The surface that the binder covered on subunit F of a bacterial V-type ATP synthase was largely hydrophobic: a floor of strands, flanked by helices and loops, with a few polar and charged residues around it.

The target sequence: MAVITDAETATGFRLAGVEVHEASDPQAALPHLRALVAADYGLVAVNESLLKGTEDEVSRLMRDRDLPIIIPFPAPQEHLESGEDYIARLVKEHIGFYVKLR

The starting design, a minibinder of 83 residues: SKLIMELALDVMEAMELLVEAFKKMKKKGKSKKERREFKKEGKFKLSVLLAYVVFGDEYSDEELKEQIEFARELKEKYRKIAN

Predicted starting complex, target first:
């Protein structure tokens, strides 16, 4: 597995010995994600700010694929969102998706 | 911060085990719907745990220990499926 993130959030992942690819913006992150998909990675964790505006490109990249599992995680930015608020957002998205499966 | 590091390690291991469990389910011929739901649930749970890692400074030692325990339960669950 690998992580795509900025330098500020990389510390914990590096100490775990995980492969980390640094990017400063979504356009810089996209080539890393393409390479990891092409290399048949099972999971990629991505700083969610680095996925902003590339949702259609990622969807096309993942067409007809089961893997990698792409797990976004929060970018701690100047207290725009607390951990509790972020988790609440994850819960709403998860429950709402289940309700809309029809 | 040692607890945040410990949680991060457990979450990383759980992520690898989720992939191995998913691959095992595919080899066992589990339906596409069943595999999709398993992946979706695992992604959600690991996303929550990862949020605790990222926002770790907002949480007490006791809260972090609870999440470490949850991560270890996930590892055990996924390990059983992968084997």
């Amino acid at each position: 597995m690998a992580v795509i993130t900025d330098a500020e959030t990389a510390t914990g992942f590096r100490l775990a010995g995980v492969e980390v690819h640094e990017a400063s913006d979504p356009q810089a992150a996209l080539p890393h994600l393409r390479a990891l998909v092409a290399a048949d990675y099972g999971l990629v964790a991505v700083n969610e700010s680095l996925l902003k505006g590339t949702e259609d490109e990622v969807s096309r990249l993942m067409r007809d694929r089961d893997l990698p599992i792409i797990i976004p995680f929060p970018a701690p930015q100047e207290h725009l969102e607390s951990g509790e608020d972020y988790i609440a957002r994850l819960v709403k998205e998860h429950i709402g998706f289940y309700v809309k499966l029809r | 911060s040692k607890l945040i590091m410990e949680l991060a390690l457990d979450v990383m291991e759980a992520m690898e085990l989720l992939v191995e469990a998913f691959k095992k389910m595919k080899k066992k011929g589990k339906s596409k719907k069943e595999r999709r739901e398993f992946k979706k649930e695992g992604k959600f749970k690991l996303s929550v745990l990862l949020a605790y890692v990222v926002f770790g400074d907002e949480y007490s030692d006791e809260e972090l220990k609870e999440q470490i325990e949850f991560a270890r339960e996930l590892k055990e669950k996924y390990r059983k499926i992968a084997n």

Nothing was measured in a binding experiment; all structures and outcomes here came from computational prediction.

Two binder helices formed the starting interface. Helix 1 laid nonpolar side chains across target M1, F13, V18, L43, L67, I69 and I71. Helix 2 ran from target D66 along the strand carrying I69 to F73, and also met the target helix bearing Y86, I87, L90 and H94. Each mutant was made from the best design so far, the incumbent, and compared with it.

The mutation F44N, in helix 2, left the score about level and was not kept. The phenylalanine had rested against target L90, V91 and H94, whereas asparagine reached only H94. Binder V48 picked up L90 and V91, which may have compensated for the missing ring.

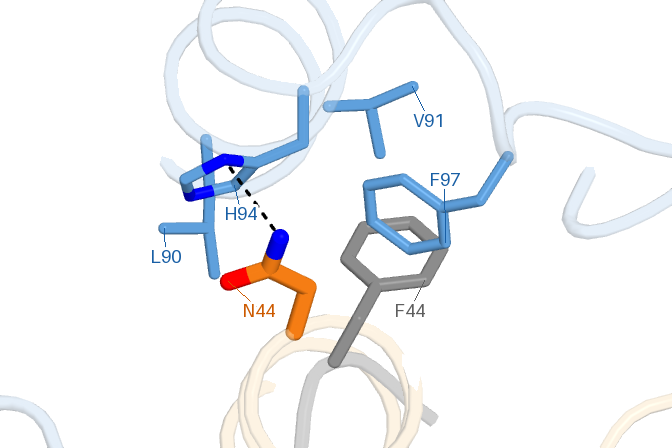
F44N beside target L90, V91, H94 and F97, with the old side chain in gray, the new one in orange and target residues in blue. Dashes in these pictures mark polar contacts in a single prediction; the text goes by what most predictions agree on, which may be fewer bonds.

The double mutant K40N and K43R, also in helix 2, was neither superior nor inferior by the score, so the starting design stayed. K40 had lain against target H94 and F97, but asparagine only grazed H94. Arginine at 43 preserved the hydrogen bond to the backbone of target I70, added one to that of R102, and exchanged contact with I69 for I71. Gains and losses may have cancelled.

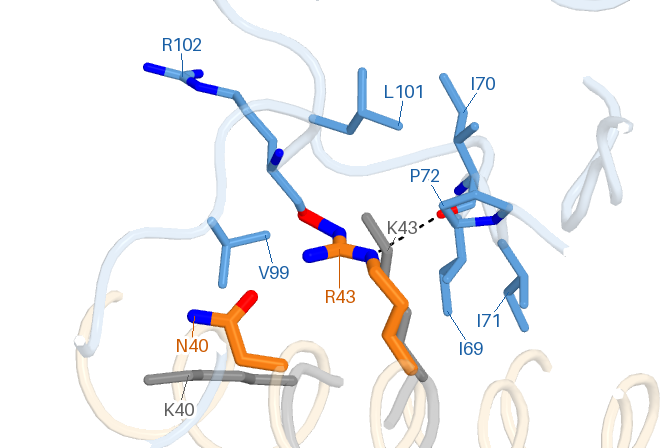
K40N and K43R, with target I69 to P72, V99, L101 and R102.

M12I, in helix 1, was predicted to improve binding, and this mutant became the incumbent. Methionine had touched target M1, F13 and V18, while isoleucine retained only M1 and V18, so the contacts did not explain the gain. A less flexible side chain may have cost less to fix in place.

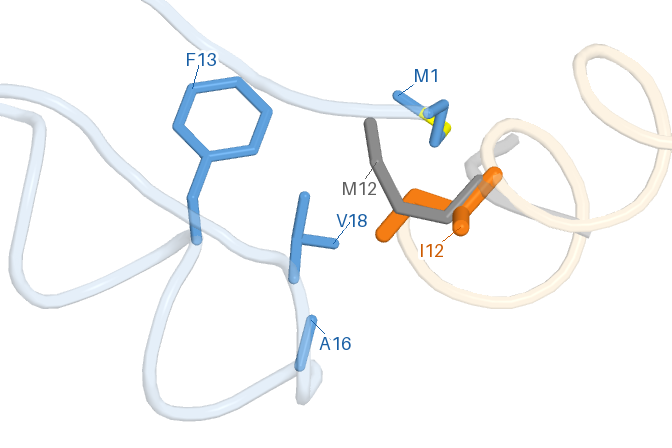
M12I among target M1, F13, A16 and V18.

K23F, further along helix 1, was inferior by the score and was discarded. Both lysine and phenylalanine leaned on target L67. The mutation traded a charge for a ring without finding a new partner, but no lost contact accounted for the decline.

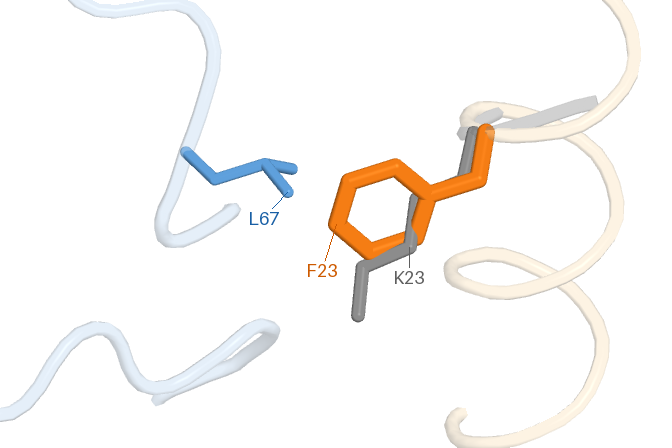
K23F next to target L67.

K40L made no appreciable difference to predicted binding and was set aside. In this incumbent the lysine only brushed target H94, and leucine settled against F97 instead. Leucine suits an aromatic neighbour, but that pairing apparently mattered little here.

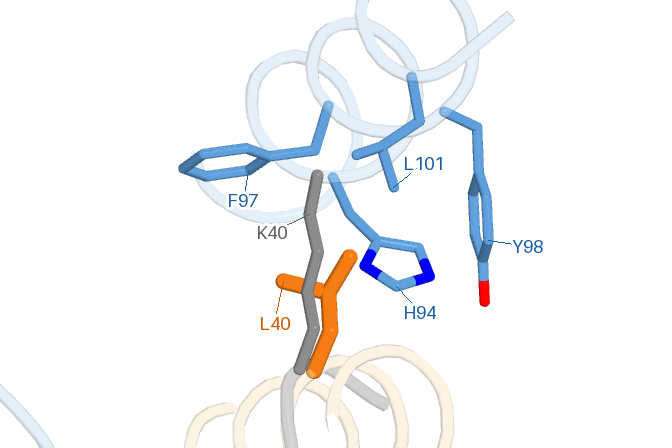
K40L with target H94, F97, Y98 and L101.

With V54I, late in helix 2, the score held steady and the incumbent remained. Valine had contacted target P74 and P76, and the extra carbon of isoleucine extended the contact to F73. A little more hydrophobic surface was evidently not enough.

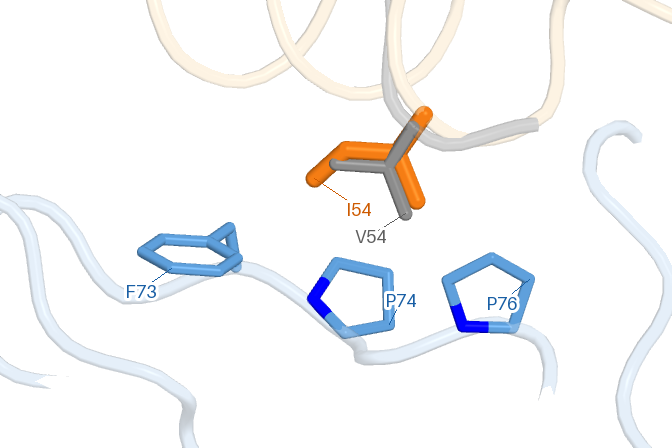
V54I near target F73, P74 and P76.

Y52W, in the same helix, was predicted to be neutral and was not adopted. Either ring lay against target I87, so the larger one seemed to do the same job. A hydrogen bond also appeared between binder E41 and target H94, without evident benefit.

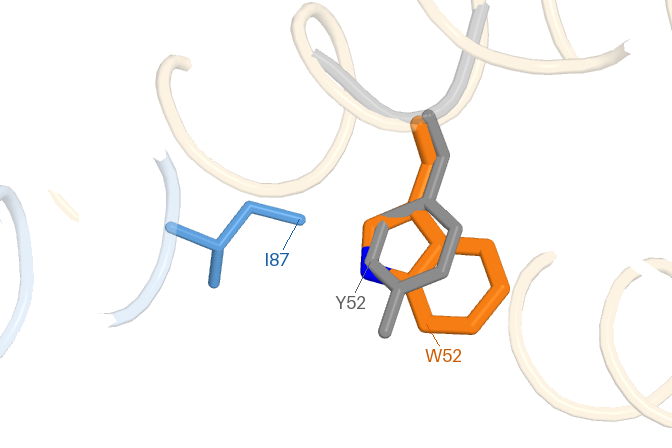
Y52W beside target I87.

S47R, in the middle of helix 2, was superior by the score and joined M12I in the incumbent. Serine had scarcely reached target I71, P72 and L90. Arginine lay along P72 and L90 and formed a salt bridge with target E48. Its long aliphatic stem probably filled space that serine left open, while its charged tip could reach polar surroundings. Nearby, binder K43 shifted from target I69 to I71, which binder L46 released.

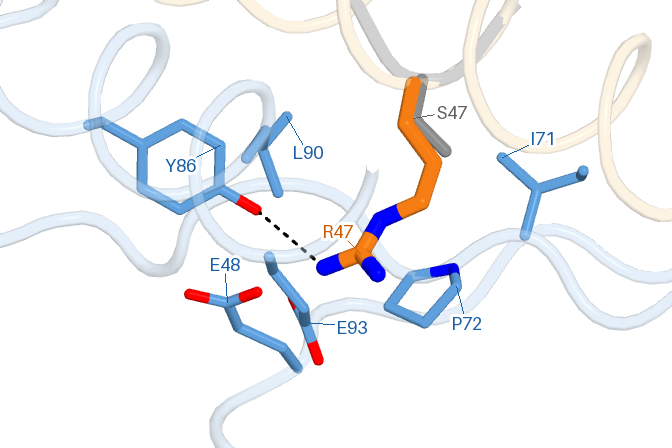
S47R amid target E48, I71, P72, Y86, L90 and E93.

F55M, near the end of helix 2, scored on a par with the incumbent and was dropped. Methionine met target P74, G83 and Y86 just as phenylalanine had, suggesting that a flexible nonpolar chain could stand in for the ring.

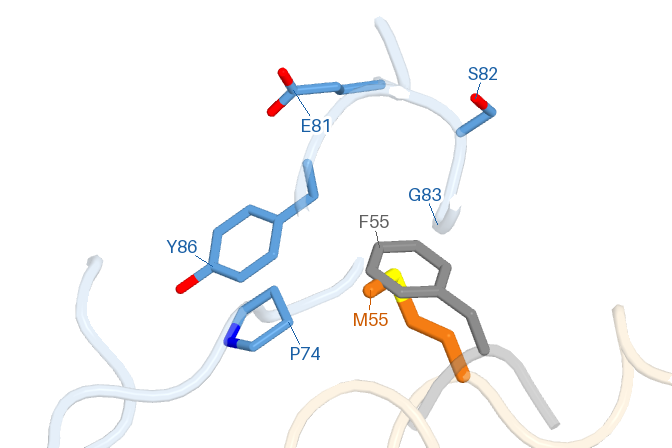
F55M with target P74, E81, S82, G83 and Y86.

Together, A8M in helix 1 and V54T in helix 2 were predicted to improve binding, and both were carried forward. Alanine had made no lasting contact, whereas methionine reached target G12 and F13, extending the hydrophobic interface. Valine had touched only target P74 in the incumbent; threonine contacted P74, A75 and P76 and formed a hydrogen bond to the P74 backbone. Threonine resembles valine in shape but carries a hydroxyl, which suits a loop with exposed backbone. Either mutation, or both, could have produced the gain.

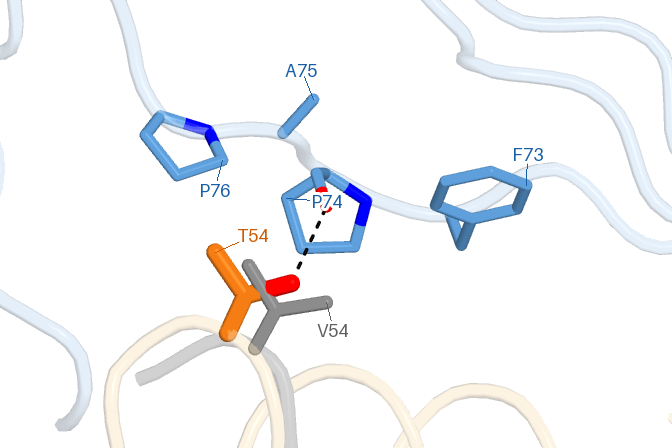
V54T alongside target F73, P74, A75 and P76.

K40H left predicted binding essentially unchanged and was not retained. Histidine kept the lysine's contact with target F97 and added a hydrogen bond to H94, while binder R47 gained a salt bridge with target E93. Polar groups must give up water to pair, which may be why these additions brought no net advantage.

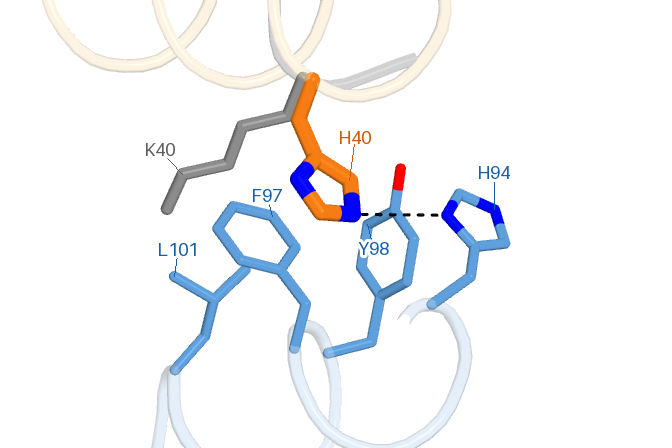
K40H near target H94, F97, Y98 and L101.

The pair F44L and R47L was predicted to impair binding, and the incumbent stood. Leucine at 44 kept target L90 and H94 but exchanged V91 for F97. Leucine at 47 kept target L90 but exchanged P72 for I71 and F73. The hydrogen bond from binder E41 to target H94 also disappeared. The earlier tolerance of F44N cast suspicion on R47L, although this mutant could not separate the two effects.

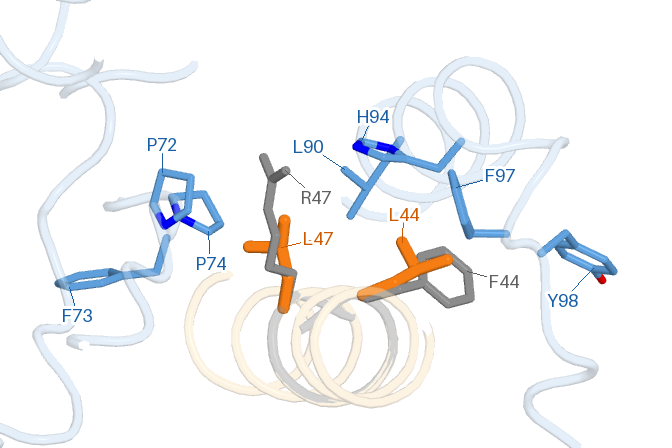
F44L and R47L, with target P72 to P74, L90, H94, F97 and Y98.

F44Y roughly tied with the incumbent and was passed over. Tyrosine covered target L90, V91 and H94 as phenylalanine had, and its hydroxyl found no new partner.

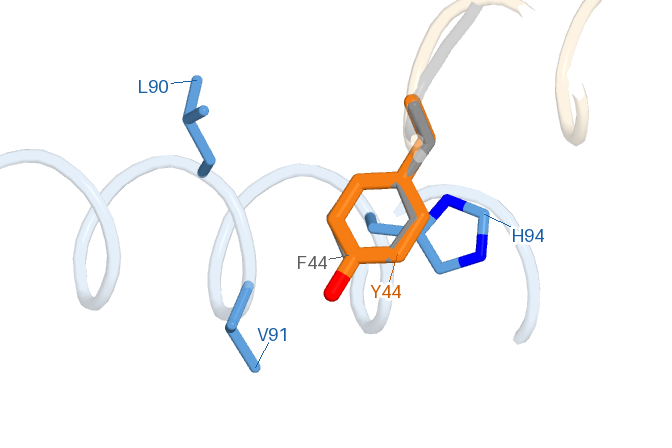
F44Y beside target L90, V91 and H94.

The reversion R47S was inferior by the score, so arginine stayed. Its contacts with target P72 and L90 gave way to marginal ones with I71, P72 and L90. In this incumbent R47 no longer showed the salt bridge to target E48, so its value probably lay at least partly in reach and packing.

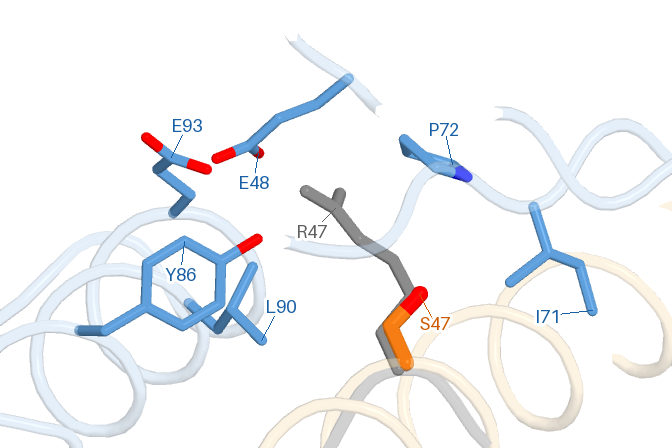
R47S amid target E48, I71, P72, Y86, L90 and E93.

K23F, repeated on the current incumbent, left the score much the same and was not taken up. Both side chains again touched only target L67. The contacts did not show why the earlier penalty had gone, but the ring helped in neither background.

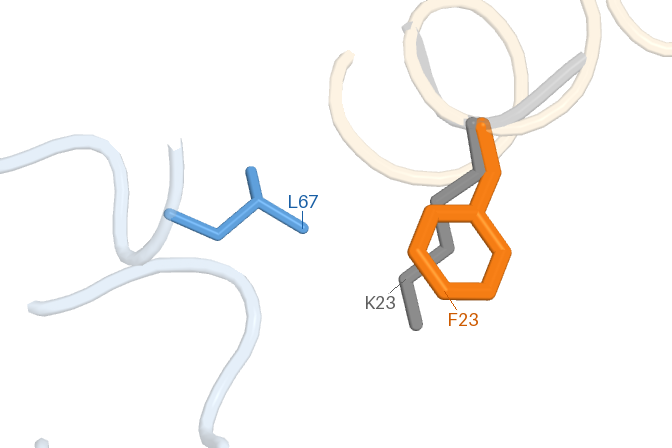
K23F with target L67.

L50Y, in helix 2, was predicted neither to improve nor to impair binding, and leucine was retained. Tyrosine kept the contact with target F73 and added F13, which binder I12 now also touched. Binder Y59 meanwhile lost its hydrogen bond to the backbone of target E84, perhaps offsetting the added packing.

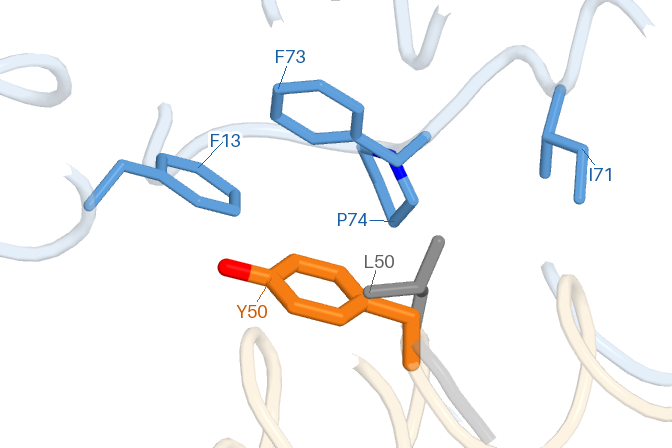
L50Y among target F13, I71, F73 and P74.

R35K, early in helix 2, was comparable by the score and did not displace the incumbent. Both residues formed a salt bridge with target D66, so either positive side chain appeared to serve.

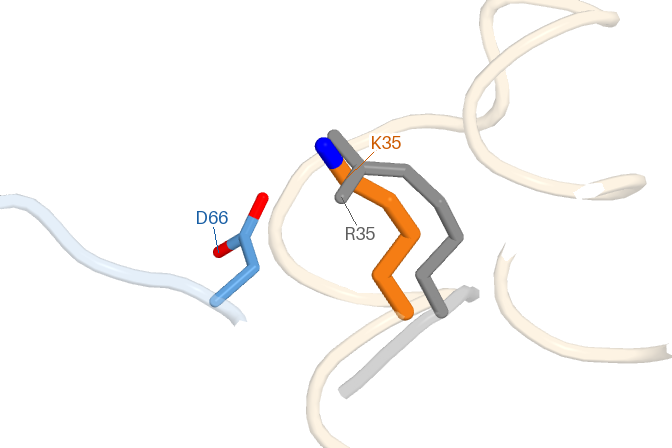
R35K next to target D66.

E16D, in helix 1, had no clear effect on predicted binding and was left out. The shorter acid preserved both the charge and the contact with target M1.

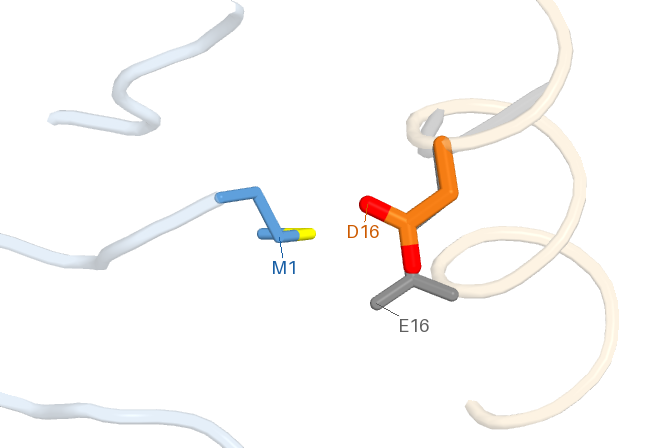
E16D beside target M1.

The best design overall carried A8M, M12I, S47R and V54T. It was far superior to the starting design by the score, and its interface was predicted with confidence.

Its sequence: SKLIMELMLDVIEAMELLVEAFKKMKKKGKSKKERREFKKEGKFKLRVLLAYVTFGDEYSDEELKEQIEFARELKEKYRKIAN

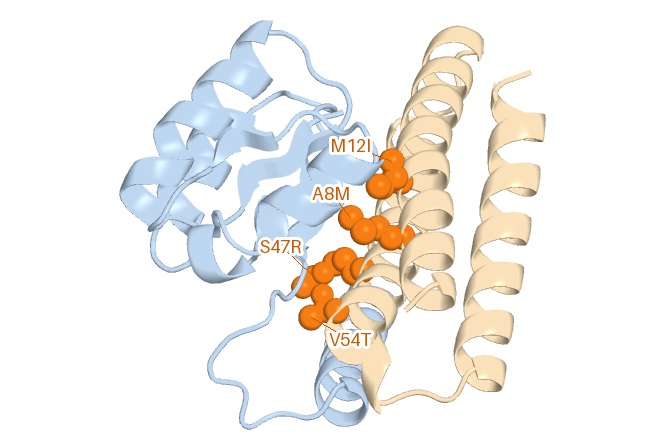
The whole final complex, with the target in pale blue, the binder in pale orange and side chains that differ from the start as orange spheres.

The predictions favored a binder with a broad nonpolar face and polar partners at its margins. Binder M15, L18, V19, L46 and L50 covered the target strands, F22 met target L67, and F44, A51, Y52 and F55 met the target helix from Y86 to H94. Positive side chains at binder 26 and 35 paired with target D66, while binder K39, K43, E58 and Y59 formed hydrogen bonds to the target backbone. Many of these positions were never varied, so their importance rested on modelled contacts alone.

The clearest preferences in the binder were for arginine at 47, long enough to lie against target P72 and L90, and for isoleucine over methionine at 12. Methionine at 8, facing target F13, and threonine at 54, bonding to the target P74 backbone, were favored as a pair. Binder positions 40 and 44 tolerated varied side chains, and extra bulk at 50, 52 or 54 brought no predicted benefit. The choices to avoid were serine at 47, leucines at 44 and 47 together and, less consistently, phenylalanine at 23.